Side-chain replacements in a minibinder against a Mucilaginibacter protein

The target is a DUF2116 family Zn-ribbon domain-containing protein from Mucilaginibacter.

Target sequence: MEEKTCLNCGEPVGPGRRDKKYCSEPCKTEYNNRQKEQKTPVAETRVPPFIGEINQILTANWKVLKDCLGTKDTCRMRVRDLSGRGFNFKYFTSERLNEYNDDVYYFCYDMGYKFVTINDEQKVVIVQNEQMVRLTGPAFQAAEADRLG

Starting binder: SDARAMRDFRMDLELEMLEFFADDDDDFDESEVREFFRQLSEKLDKFEARFKNNERLRRFADRFRRYFRRAFREYKRSGDREELYEILKRFLS

Co-folded model of the target and the binder:
Amino acid sequence: MEEKTCLNCGEPVGPGRRDKKYCSEPCKTEYNNRQKEQKTPVAETRVPPFIGEINQILTANWKVLKDCLGTKDTCRMRVRDLSGRGFNFKYFTSERLNEYNDDVYYFCYDMGYKFVTINDEQKVVIVQNEQMVRLTGPAFQAAEADRLG
Amino acid sequence: SDARAMRDFRMDLELEMLEFFADDDDDFDESEVREFFRQLSEKLDKFEARFKNNERLRRFADRFRRYFRRAFREYKRSGDREELYEILKRFLS
């Protein structure tokens, strides 16, 4: 004979609807609270909050650069205009040094920027390059070799 | 590897091209375009010198030089900045 038992305490649920799950309101509340705790699993390493904050900054930077670029292949923006849009120059995911002229492009994912000075004003050149976020593997490397040959 | 080096060099050329064409408000004069091509040709010479005896790189370098000469010749005829950009973009794509 199967007993209807409380999901929280294991005691009989008692009379009621066939779908009654808890013997009492306190048990329902306690069970739901315990399930919320279990939905946040205990991992061996917890991710500290600053990682999420930096990821949000990088995402916001990407959006600013993408909005500035629009549908163009490239554009120039004043550094002060980027700052006014909330761009954070401290955080980027990568940099690319051009060994032939010492130019440096900084990338927030696939959105890149390079500092330039034009008529004594600091600006950036904005670009997008999917290669900066492309995952590499044998199929990708083979396709690149074929295209270059 | 040689394939990686070619990919990296191609990306650098692409970024330099994008920077050269990023000026929305100014037309190039012919001397600016000539200097740009001279700088690219110099970089190609240095790249080719680093990877001697690679036939794939030699063919790439030969194609690049022919394509740039054609593009510059057409620019001298037309003065069309957007045509020049599209010719170079097509080669690098």

All structures and outcomes here were predicted by computer, and none was measured in an experiment.

The first mutant changed the binder's Asp23 to Gly, in a loop where the aspartate lay against the target's Arg76. The replacement was predicted to make binding stronger, and this became the working design. Gly23 hardly reached Arg76, so the contacts did not explain the gain, though a more flexible loop may have helped.

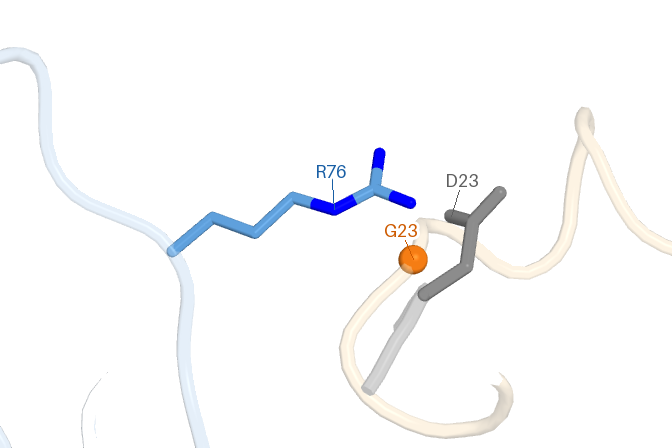
Asp23 to Gly beside the target's Arg76, with the old side chain gray, the new one orange and target residues blue. Here and below, any dashes link polar atoms that lie close in one sampled model; only those that persist from model to model count as bonds in the text.

Next came Glu19 to Ala in helix 1 and Lys43 to Val in helix 2. Glu19 had paired with the target's Lys114 and touched Val125, but sat near the like-charged Asp103, while Lys43 had rested on target Tyr100. The predicted effect was much stronger binding, and both replacements entered the working design. Ala19 kept the Val125 contact, Val43 touched Tyr100 and Asn101, and binder Leu15 gained a backbone hydrogen bond to target Tyr105. Relief of charge repulsion may have outweighed the lost salt bridge, but neither replacement was tried alone.

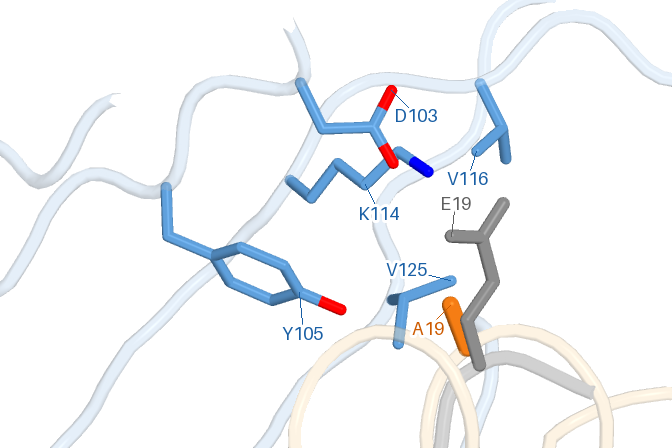
Glu19 to Ala, with the target's Asp103, Lys114 and Val125.

Asp12 to Gln was combined with Leu15 to Ser. In helix 1, Asp12 had formed a salt bridge with the target's Arg96 and touched Asn98, and Leu15 had packed against target Tyr105. Modelled recognition of the target was far poorer, and the pair was dropped. No reliable binding arrangement emerged. Losing a charge pair, a hydrophobic anchor or both could account for that.

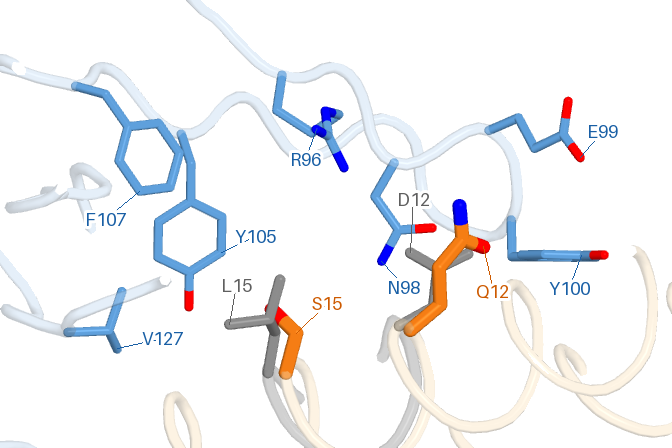
Asp12 to Gln and Leu15 to Ser, near the target's Arg96, Asn98 and Tyr105.

In helix 4, the binder's Tyr85 to Arg replaced a ring that lay against the target's Asp73 and hydrogen-bonded to it. The mutant's predicted affinity sank below that of the working design, so tyrosine stayed. Arg85 did form a salt bridge with Asp73, but an exposed charge pair was apparently a poor trade for the ring's packing and hydrogen bond.

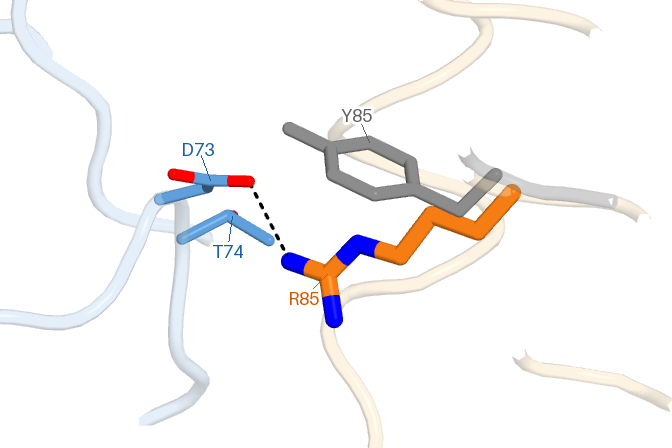
Tyr85 to Arg, with the target's Asp73 and Thr74.

Asp8 to Glu lengthened a helix 1 residue that had a backbone hydrogen bond with the target's Arg96. This binder matched the working design in the prediction and was not adopted. The same bond persisted, evidently indifferent to the extra carbon.

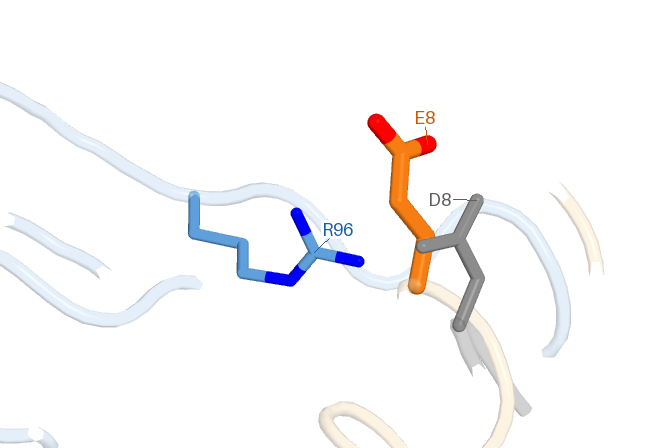
Asp8 to Glu beside the target's Arg96.

Another mutant joined Ala22 to Lys with Arg50 to Lys. Ala22, in helix 1, had nestled against the target's Thr74, Cys75 and Val125, while Arg50, in helix 2, had paired with target Glu99 and leaned on Tyr100. Together the replacements made computed binding much weaker and were discarded. Lys50 preserved both contacts, whereas Lys22 gave up alanine's partners and lay against the target's positively charged Arg76. Size and charge at position 22 were therefore the likelier problem.

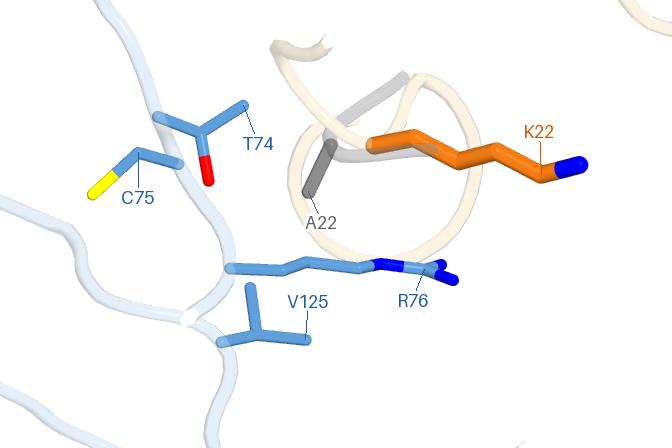
Ala22 to Lys, with the target's Thr74, Cys75, Arg76 and Val125.

Asp12 to Glu and Ala22 to Ile then enlarged the binder's partner for target Arg96 and its small residue against target Thr74, Cys75 and Val125. The expected effect was far weaker binding, and neither was kept. The complex could not be modelled with confidence. Since charge at 12 and hydrophobicity at 22 were both preserved, size or shape probably mattered at one or both sites.

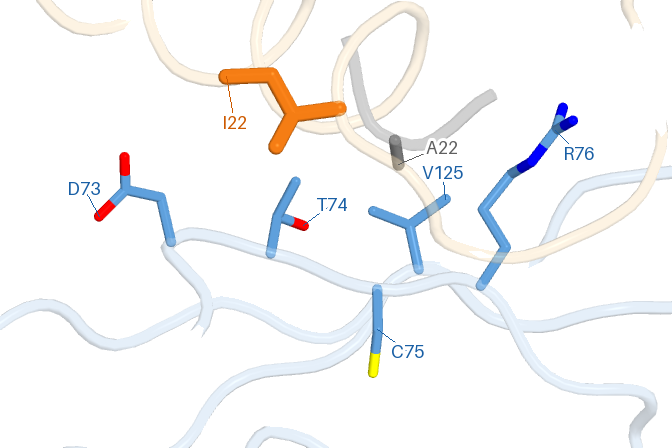
Ala22 to Ile, with the target's Thr74, Cys75 and Val125.

Leu18 to Lys was paired with Ala22 to Asn. Leu18, in helix 1, had covered the target's Asp73, Thr74 and Val127, next to the patch occupied by Ala22. Predicted recognition was much poorer, leaving the working design unchanged. Lys18 kept a backbone hydrogen bond to target Thr74, still touched Val127 and bonded to the backbone of Gln128, but left Asp73. Asn22 touched target Thr74 and Arg76 but lost Cys75 and Val125. The new polar contacts seemingly could not repay the lost packing.

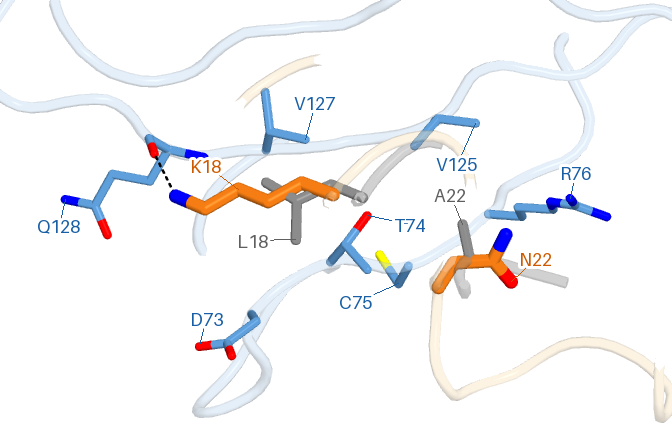
Leu18 to Lys and Ala22 to Asn, among the target's Thr74, Arg76, Val125, Val127 and Gln128.

Leu18 to Phe placed a ring where leucine had met the target's Asp73, Thr74 and Val127. Computed affinity stayed about level with the working design, and leucine was retained. Phe18 packed on the same residues, though without the backbone hydrogen bond, suggesting room for a larger hydrophobic group but no reward for it.

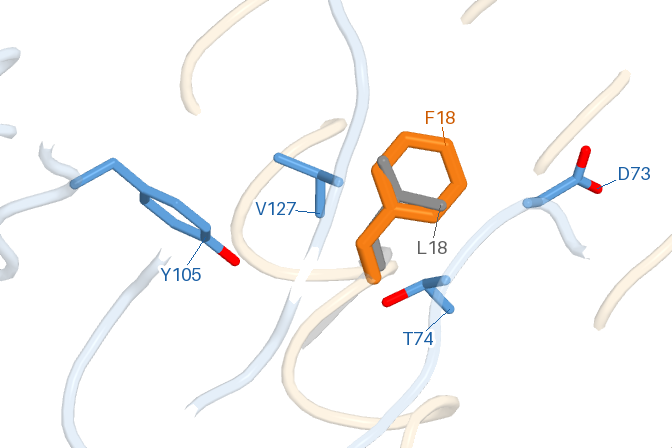
Leu18 to Phe, with the target's Asp73, Thr74 and Val127.

Leu15 to Tyr and Ala22 to Asp altered the binder residues resting on target Tyr105 and on target Thr74, Cys75 and Val125, respectively. This binder was predicted to underperform the working design by a wide margin and was set aside. It had no dependable modelled position on the target. A bulky ring at 15 or a charge in the snug site at 22 could each have disrupted the fit.

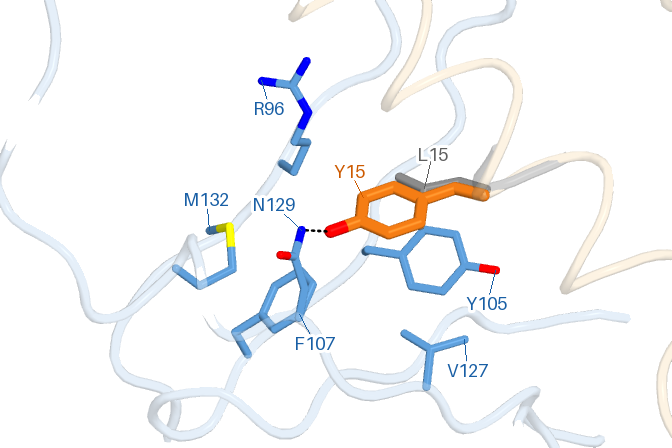
Leu15 to Tyr, near the target's Tyr105, Phe107 and Val127.

Asp8 to Asn came with Phe51 to Met. Asp8 had its backbone hydrogen bond with the target's Arg96, and Phe51, in a loop, had only grazed target Tyr100. The pair made no real difference to predicted binding and was not carried forward. Asn8 kept the bond and Met51 had no lasting target contact, so neither the charge at 8 nor the ring at 51 appeared essential.

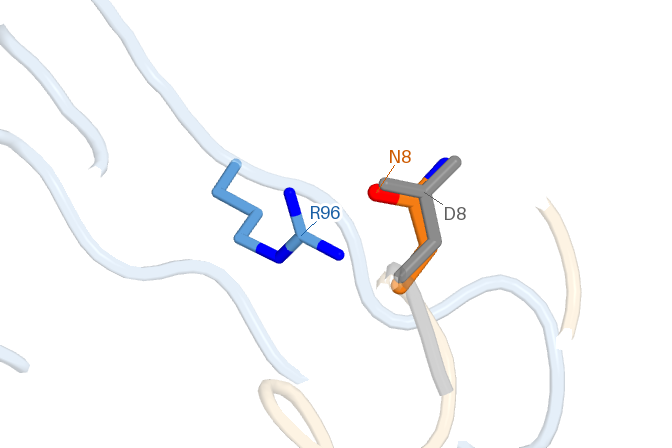
Asp8 to Asn beside the target's Arg96.

Glu16 to Lys reversed the charge of a helix 1 residue that hydrogen-bonded to the target's Asn101 and pressed against the like-charged Asp103. The predicted effect was weaker binding, so the replacement was rejected. Lys16 only brushed those residues and formed no salt bridge, while binder Val43 lost touch with target Asn101. The nearby target Lys114 may have made a positive charge unwelcome.

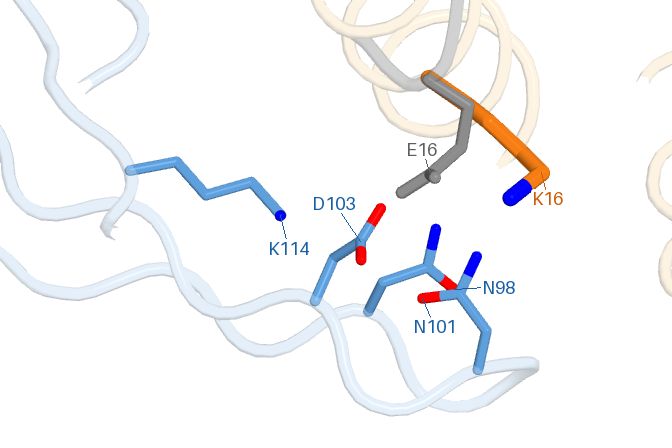
Glu16 to Lys, with the target's Asn101, Asp103 and Lys114.

Met11 to Gln was tried with Glu16 to Ile. Met11, in helix 1, had lain across the target's Arg96, Asn129 and Gln131, and Glu16 had met target Asn101 and Asp103. Modelled recognition was intact but no better, and the working design stood. Gln11 touched only Arg96, adding a hydrogen bond, and Ile16 made just glancing contacts. Lost contacts may have been balanced by that bond and by removing the repulsion from Asp103.

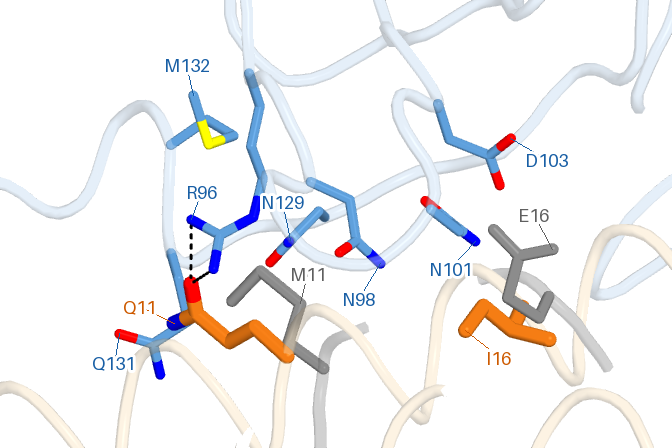
Met11 to Gln and Glu16 to Ile, near the target's Arg96, Asn101, Asp103, Asn129 and Gln131.

Phe47 to Trp enlarged a helix 2 ring that packed against the target's Tyr100. Predicted affinity fell below that of the working design, and phenylalanine remained. Trp47 still touched Tyr100, but binder Phe9 no longer did, and binder Val43 lost target Asn101. The larger ring probably crowded its neighbors out of position.

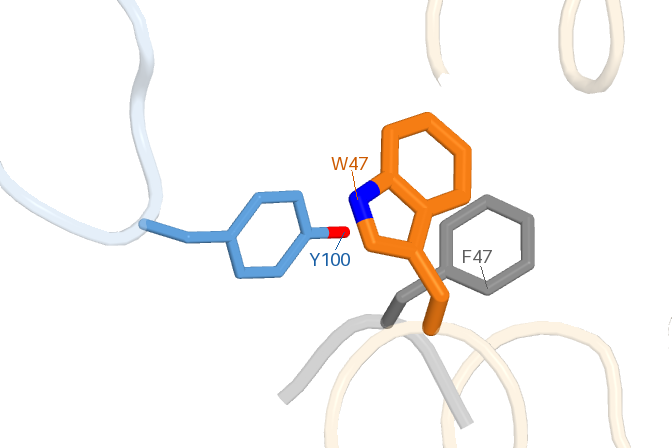
Phe47 to Trp against the target's Tyr100.

Asp8 to Ser and Glu16 to Met replaced two binder acids, one with a backbone hydrogen bond to target Arg96 and the other beside target Asn101 and Asp103. This binder was predicted to outbind the working design and took its place. Ser8 kept the backbone bond and added another hydrogen bond to Arg96, Met16 only skimmed the target, and binder Leu15 picked up target Val127. The extra bond and a neutral residue near Asp103 may both have helped, though their shares could not be separated.

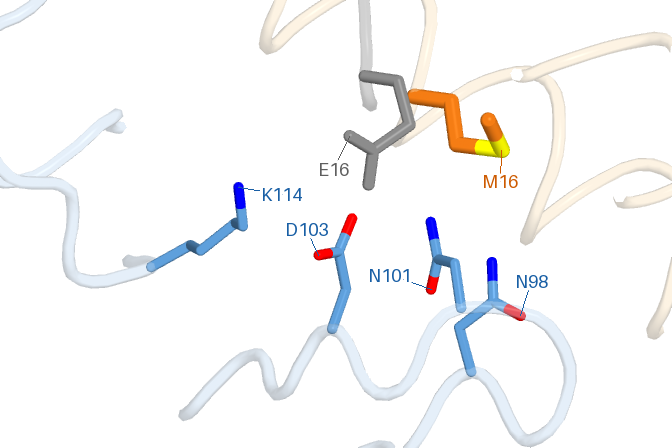
Glu16 to Met, with the target's Asn98, Asn101, Asp103 and Lys114.

Asp25 to Glu lengthened a binder loop residue that had no persistent contact with the target. Computed binding was essentially unchanged, and aspartate was kept. Glu25 also stayed clear of the target, which probably explains why.

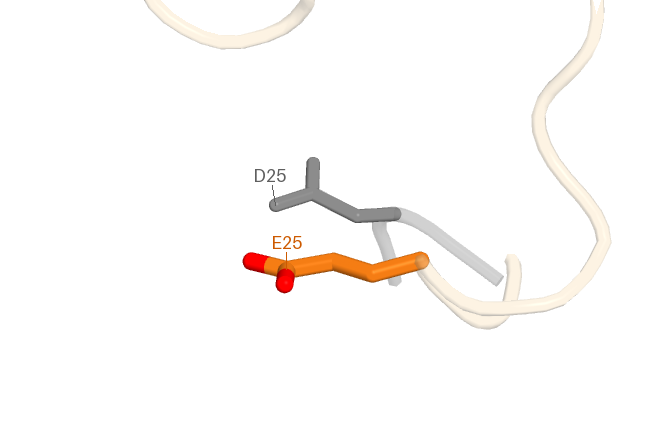
Asp25 to Glu, with no target residue near enough to be drawn.

The best design overall carried Asp8 to Ser, Glu16 to Met, Glu19 to Ala, Asp23 to Gly and Lys43 to Val. It was predicted to bind far better than the starting binder, with a confidently modelled interface.

Final binder: SDARAMRSFRMDLELMMLAFFAGDDDDFDESEVREFFRQLSEVLDKFEARFKNNERLRRFADRFRRYFRRAFREYKRSGDREELYEILKRFLS

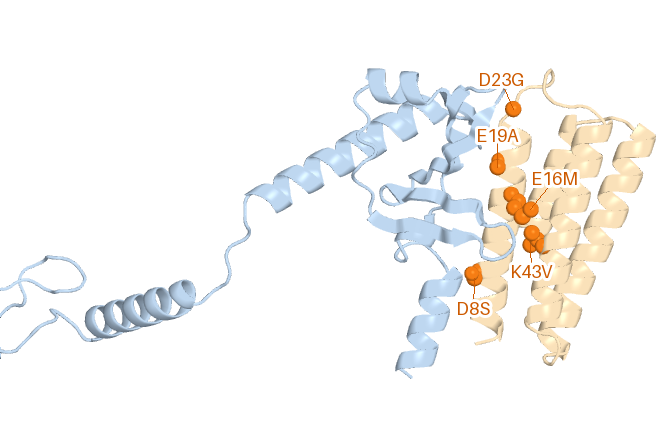
The final complex, with the target pale blue, the binder pale orange and the side chains that differ from the start as orange spheres.

The predictions favor a binder whose helix 1 fits closely along this target: Asp12 paired with target Arg96, Leu15 on target Tyr105 and Val127, leucine or phenylalanine at 18, and small alanines at 19 and 22 against target Val125. Every mutant altering 12, 15 or 22 was predicted to fare far worse, although each carried two replacements. Binder Phe9, Val43, Lys46, Phe47 and Arg50 surround the target's Tyr100, with Arg50 also pairing with Glu99, while binder Tyr85 and Lys89 hold the target's Asp73.

The predictions also favor neutral side chains at 16 and 19 near the target's Asp103, serine at 8 alongside Met16, and glycine at loop position 23. They argue against anything larger than alanine at 22, lysine at 16, tryptophan at 47, and giving up Tyr85's packing for a salt bridge.